The binder, a nanobody, covers a patch of a bacterial arsenate reductase family protein where strands, helices and loops meet. The surface mixes aromatic and aliphatic side chains with charged ones and with backbone groups free to form hydrogen bonds.

Target sequence: MVIIYGVPQCQKTRRTKTLLEEHGIEYKFVNVKKQPINREELKKIVDQLGLQNVLNSKGPTFRKLGLKERNLDEEELFKWLLKEQGMINRPLIKNGDRYWVGFDEQGILNFIK

Starting nanobody: EVQLVESGGGLVQAGGSLRLSCAASGFTVSRQRMDWYRQAPGKQRVVVASIGVGGPIHYSNSVKGRFTISRDNAKNTVYLQMNSLKPEDTAVYYCAAYMRDADTGIIKIYWGQGTQVTVSS

Structure prediction before any mutation:
Amino acid sequence: MVIIYGVPQCQKTRRTKTLLEEHGIEYKFVNVKKQPINREELKKIVDQLGLQNVLNSKGPTFRKLGLKERNLDEEELFKWLLKEQGMINRPLIKNGDRYWVGFDEQGILNFIK
Amino acid sequence: EVQLVESGGGLVQAGGSLRLSCAASGFTVSRQRMDWYRQAPGKQRVVVASIGVGGPIHYSNSVKGRFTISRDNAKNTVYLQMNSLKPEDTAVYYCAAYMRDADTGIIKIYWGQGTQVTVSS
């Protein structure tokens, strides 16, 4: 079962949905602002992908919170990511027990198939 | 510069074993998710094994129980031990790393050039 995590108005999220639909791949969409990923699952995602890949440190939410200047360790950054899931890089895709992050058409298709 | 160099491929009889190596430079393998992919002739490239930053390991169903992914952080190298090889395992095998491009911030897959594995019946 394939799940796309994100927010509906994100361009990368919409492009990912279109990509899967064009290839006949069924999926569920989860809006992380309405249904946040729980701590246990977010930890699993970060252990798989690396915090530096899951956390969007180049985005507006990260800058607005001033997190770069705080010299936070990975545990503290994880707590912020859990609280502010708009900072998760997109798309975040689940396929069984495996996860993928980032928009790359061939990479996404290879990950799912 | 990020570089991935696969080695250890070759021709082997069915039932045999091979050990693939992926020597990495320009980054540290323990800080990235590392995957092995394979591409059979005329087919799409598919993942066969993954090792996550925190250590979780995943295998595709077609190789589970026969292949083992590991890494040696001191040598900055990832391995794929392939046992009980079958003709359908014939493919070019690629090492892959997922990492953020420092200039653009975009997460990108870095690929090696691949190593050929041929399993004869």

Every structure and outcome here is a computational prediction, and none comes from an assay. Residues are numbered sequentially along each chain, not by an antibody scheme. Each candidate changes the binder's recognition loops (CDRs) and is compared with the current lead it is made from, initially the starting nanobody.

The first candidate changes Gly55 to Lys in CDR2 and Ile107 to Val in CDR3, and comes out behind in the prediction. Gly55 only grazes target Asp47, while Ile107 rests against target Asn53 and Val101. The shorter valine may fill that space less well, but the variant cannot be placed reliably, and either change could be responsible.

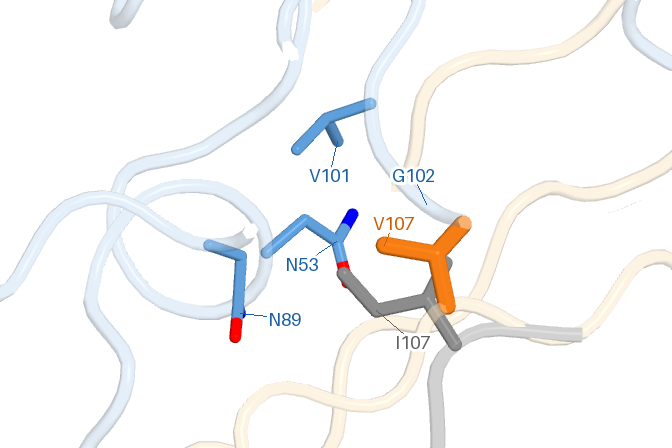
Ile107 to Val is overlaid on the earlier pose, with the old side chain gray, the new one orange, and target Asn53, Asn89, Val101 and Gly102 blue. The close-ups each come from a single predicted structure, whose polar contacts are dashed; the description keeps to bonds found in a majority of the models.

Changing Tyr98 to Asn and Arg100 to Glu, both in CDR3, also puts the design behind. Tyr98 leans on target Trp100, whereas binder Arg100 merely brushes the surface near target Asn53 and Lys58. No dependable complex emerges, though a small polar asparagine is plausibly a poor partner for tryptophan's broad ring.

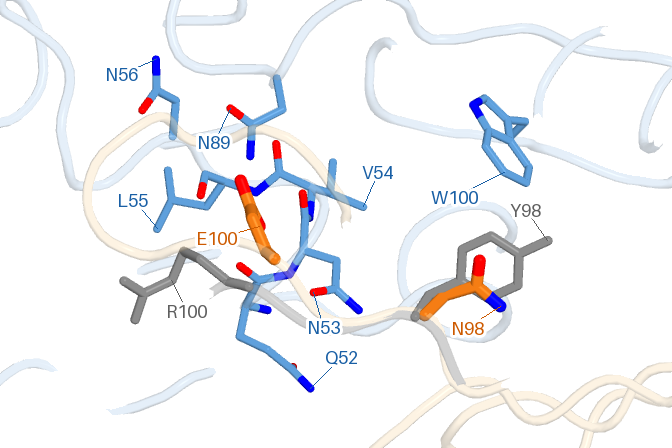
Tyr98 to Asn and Arg100 to Glu are overlaid near target Gln52, Asn53 and Trp100.

With Pro56 to Lys in CDR2 and Tyr98 to Gln, the next candidate comes out behind. It replaces both the proline lying against target Asp47 and Gln48 and the ring beside target Trp100. Its placement is uncertain, so the two effects cannot be separated.

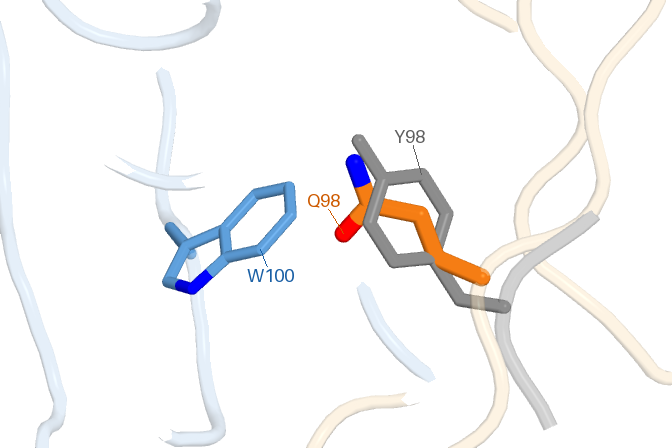
Tyr98 to Gln is overlaid beside target Trp100.

Tyr98 to Arg, on its own, falls behind in the prediction. The new contacts are unresolved, but this time position 98 is isolated. The likely lesson is that the space beside target Trp100 does not suit a long, charged side chain.

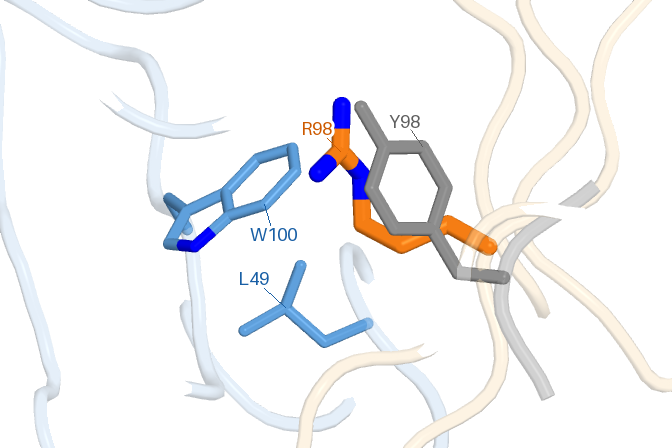
Tyr98 to Arg is overlaid near target Leu49 and Trp100.

Tyr98 to Leu with Ile109 to Asn, both in CDR3, comes out far ahead. Both positions keep their contact with target Trp100 and add hydrogen bonds involving backbone, Leu98 with target Asn53 and Asn109 with target Asp104. Binder Arg33 also settles against target Gln48, and binder Lys108 against target Asp104. Leucine may preserve nonpolar contact while letting the loop seat more closely, although the credit belongs to the pair. Both changes are carried forward.

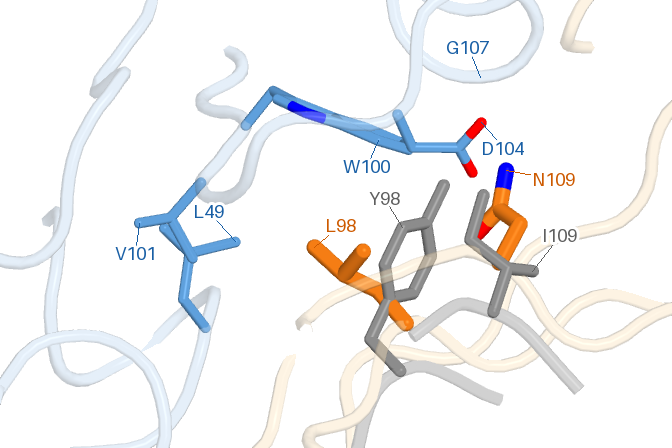
Tyr98 to Leu and Ile109 to Asn appear with target Leu49, Trp100 and Asp104.

Thr104 to Asn and Gly105 to Ala, in CDR3, land far behind the current lead. Neither residue at position 104 holds a steady contact, and the faint touch at 105 shifts from target Lys58 to Lys12. Elsewhere, binder Arg33 loses target Gln48, and binder Asn109 loses its bond to target Asp104. These distant losses suggest an altered loop shape, perhaps because glycine permits bends that alanine resists.

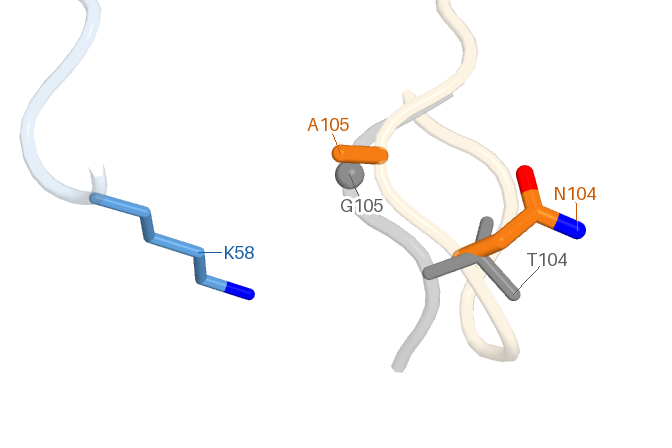
Thr104 to Asn and Gly105 to Ala are shown with target Lys58.

Pairing Gly55 to Asn with Asn109 to His leaves the candidate far behind, with no trustworthy pose. In the current lead, Asn109 touches target Trp100 and bonds with target Asp104. A histidine ring might fit poorly there, but losing the flexible glycine near target Asp47 could matter as much.

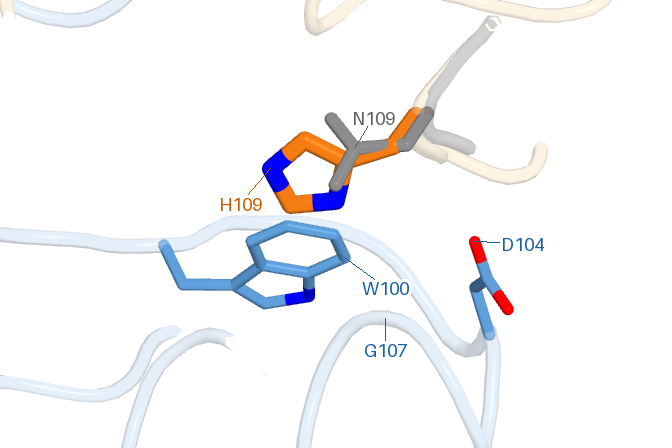
Asn109 to His is overlaid near target Trp100, Asp104 and Gly107.

Arg33 to Leu in CDR1, together with Arg100 to Tyr, comes out behind. Leu33 still meets target Leu49 but gives up arginine's contact with target Gln48 and its hydrogen bond to the backbone of target Tyr99, which a leucine side chain cannot make. Tyr100 replaces a like-charge encounter with target Lys58 by packing and a hydrogen bond, but drops a backbone bond with target Asn53. Binder Arg31 gains a salt bridge to target Glu74, while binder Asn109 loses its bond to target Asp104. The losses apparently outweigh the gains.

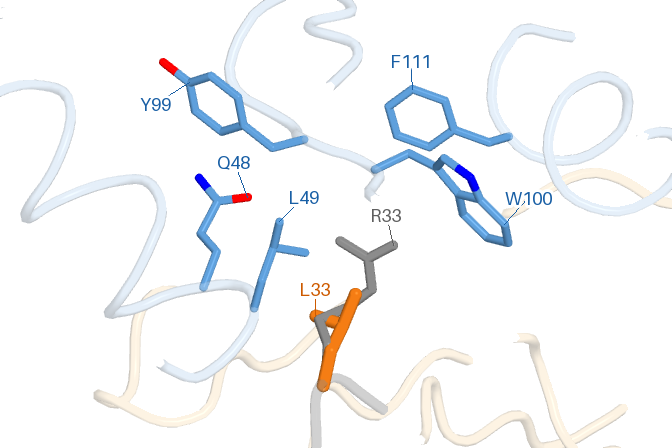
Arg33 to Leu is shown among target Gln48, Leu49 and Tyr99.

The prediction puts Arg33 to Trp with Pro56 to Thr far behind. Both original residues lie against the target helix carrying Gln48. A bulky tryptophan may fail to reproduce arginine's bond to target Tyr99, and threonine lacks proline's rigidity, but the complex is too uncertain to confirm either idea.

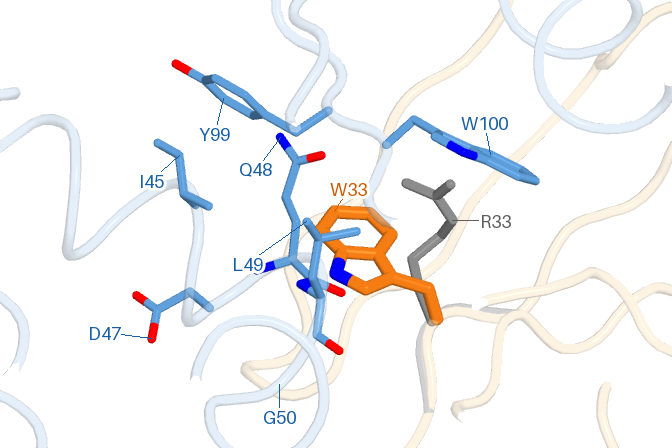
Arg33 to Trp is overlaid near target Gln48, Leu49, Tyr99 and Trp100.

Lys108 to Arg, in CDR3, comes out about level and is not kept. Either side chain rests against target Asp104, so the two positive residues seem interchangeable beside this acid.

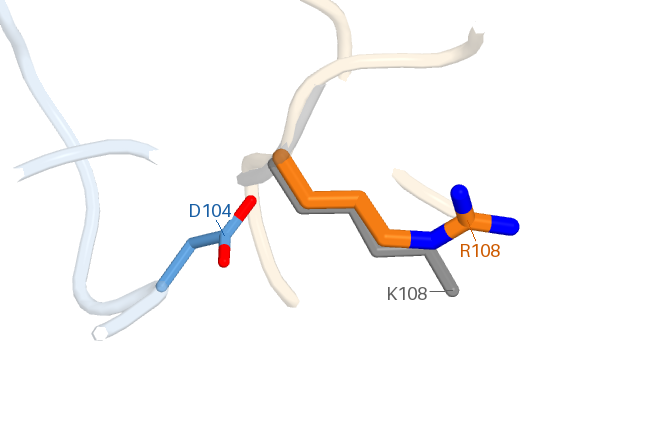
Lys108 to Arg is shown beside target Asp104.

His58 to Leu, in CDR2, comes out ahead and joins the current lead. Histidine's hydrogen bond to the backbone of target Asp97 disappears, but leucine stays against target Asp97 and Arg98 and gains a backbone hydrogen bond with the latter. Charged residues have hydrocarbon stems, and leucine may fit these better.

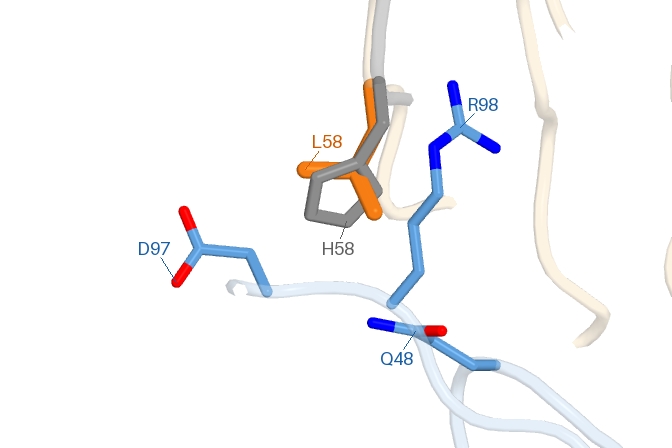
His58 to Leu appears with target Gln48, Asp97 and Arg98.

Ser50 to Asp in CDR2, combined with Leu98 to His, falls far behind. Ser50 hydrogen-bonds to target Arg98, so an acid might seem attractive there, yet the variant finds no convincing placement. Putting polar histidine against target Trp100 may be the trouble, though the aspartate cannot be ruled out.

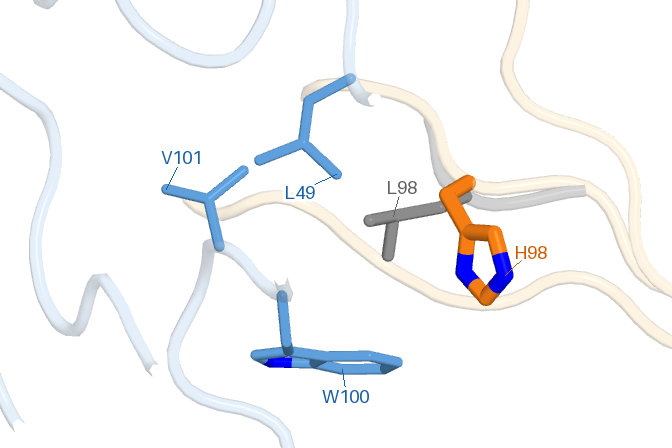
Leu98 to His is overlaid near target Leu49, Trp100 and Val101.

Asp35 to Gly, in CDR1, comes out far behind. The aspartate only skims target Arg98 and the glycine makes no lasting contact, yet the binder adopts a different pose. Direct contacts do not explain so large an effect; Asp35 may help organize the binder's own surface.

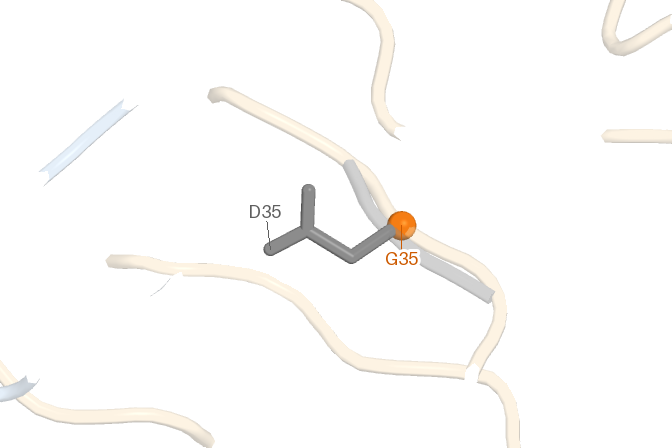
Asp35 to Gly is shown with the old binder laid onto the new pose and no target residue close enough to draw.

Changing Pro56 to Tyr alone leaves the design behind in the prediction. Proline touches both target Asp47 and Gln48, whereas tyrosine keeps only Gln48. The compact, rigid proline probably fits this helix better than a larger ring does.

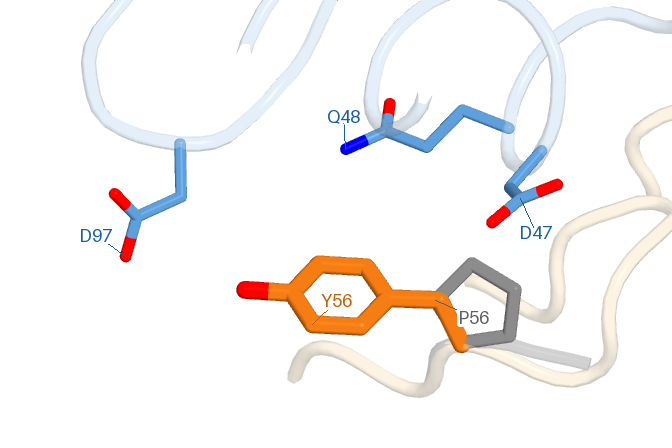
Pro56 to Tyr appears with target Asp47, Gln48 and Asp97.

Leu58 to Trp with Met99 to His in CDR3 finishes about level, and the current lead stands. Trp58 stays against target Arg98 but loses the backbone bond and the contact with target Asp97. Position 99 remains at the fringe of target Asn53. Target Arg98 trades its bond with binder Ser50 for a salt bridge with binder Asp35, and sits near the like charge of binder Arg33. With binder Arg100 also meeting target Asn53, gains and losses appear to cancel.

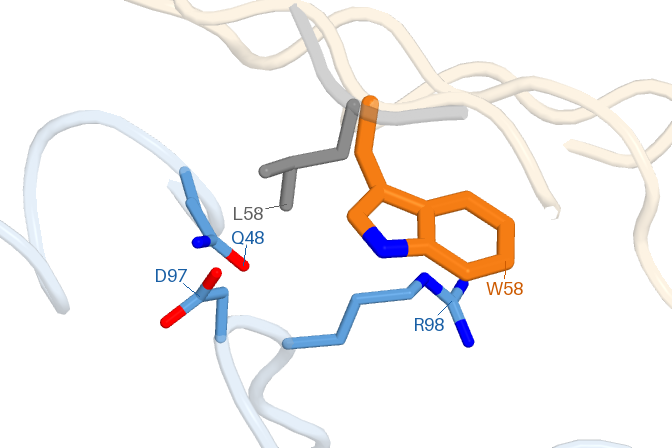
Leu58 to Trp is shown with target Gln48, Asp97 and Arg98.

Gly54 to Arg and Leu58 to Ala, both in CDR2, come out far behind. Arg54 keeps the backbone-to-backbone bond with target Asp47 and adds packing there, and binder Arg33 gains a hydrogen bond to target Gln48. Ala58 holds target Arg98 but loses target Asp97. Trp58 also lost that contact in a level candidate, so the contacts leave this result largely unexplained.

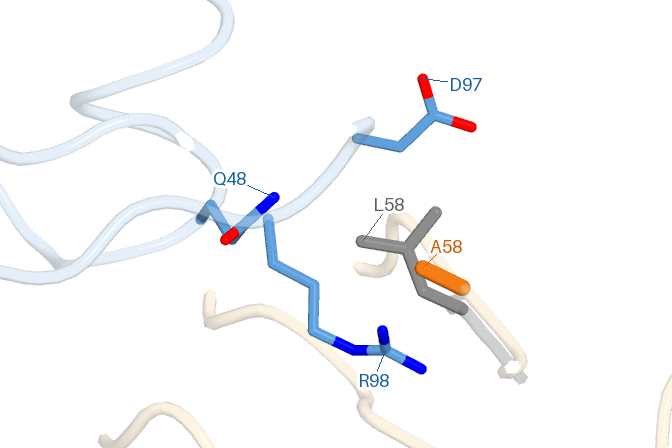
Leu58 to Ala is shown with target Gln48, Asp97 and Arg98.

Ile106 to Glu with Lys108 to Arg, in CDR3, comes out ahead, and both changes are kept. Ile106 scarcely reaches target Phe103, whereas Glu106 forms a salt bridge with target Lys12. Arg108 stays against target Asp104, and binder Ile107 loses contact with target Asn89. Because Lys108 to Arg alone was level in an earlier lead, the new charge pair is the likelier source of the gain.

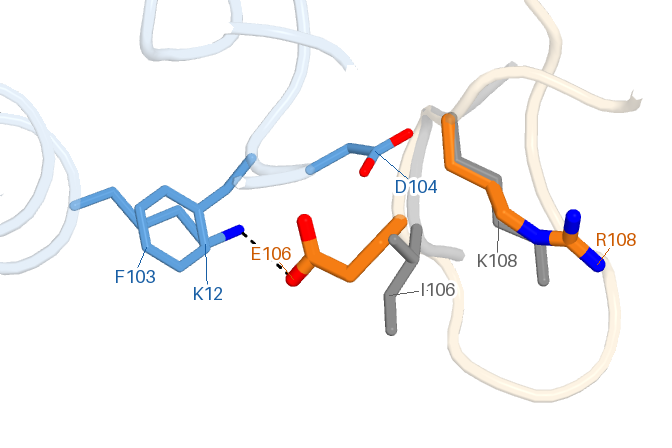
Ile106 to Glu and Lys108 to Arg appear with target Lys12, Phe103 and Asp104.

This candidate is the best overall, far ahead of the start in the prediction. It carries His58 to Leu, Tyr98 to Leu, Ile106 to Glu, Lys108 to Arg and Ile109 to Asn.

Final nanobody: EVQLVESGGGLVQAGGSLRLSCAASGFTVSRQRMDWYRQAPGKQRVVVASIGVGGPILYSNSVKGRFTISRDNAKNTVYLQMNSLKPEDTAVYYCAALMRDADTGEIRNYWGQGTQVTVSS

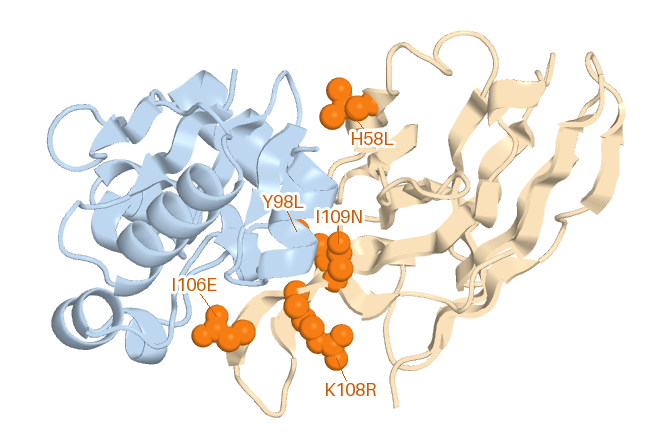
The final complex shows the target in pale blue and the binder in pale orange, with side chains that differ from the start as orange spheres.

Against this target, the predictions favor a CDR3 that covers target Trp100 with nonpolar Leu98 and with Asn109, which also bonds to target Asp104. They favor an acid at binder position 106 facing target Lys12, accept lysine or arginine at 108, and retain Ile107 against target Val101. In the other loops, they favor Leu58 against target Asp97 and Arg98, compact Pro56 against target Asp47 and Gln48, and Arg33 reaching the backbone of target Tyr99, while binder Val53 and Gly54 supply backbone bonds to the target helix.

The clearest things to avoid in the binder are arginine at 98, tyrosine at 56 and glycine at 35. Asparagine, glutamine or histidine at 98, and replacements for Arg33 or the glycines at 54, 55 and 105, also fall behind in the predictions, though only ever in company with a second change.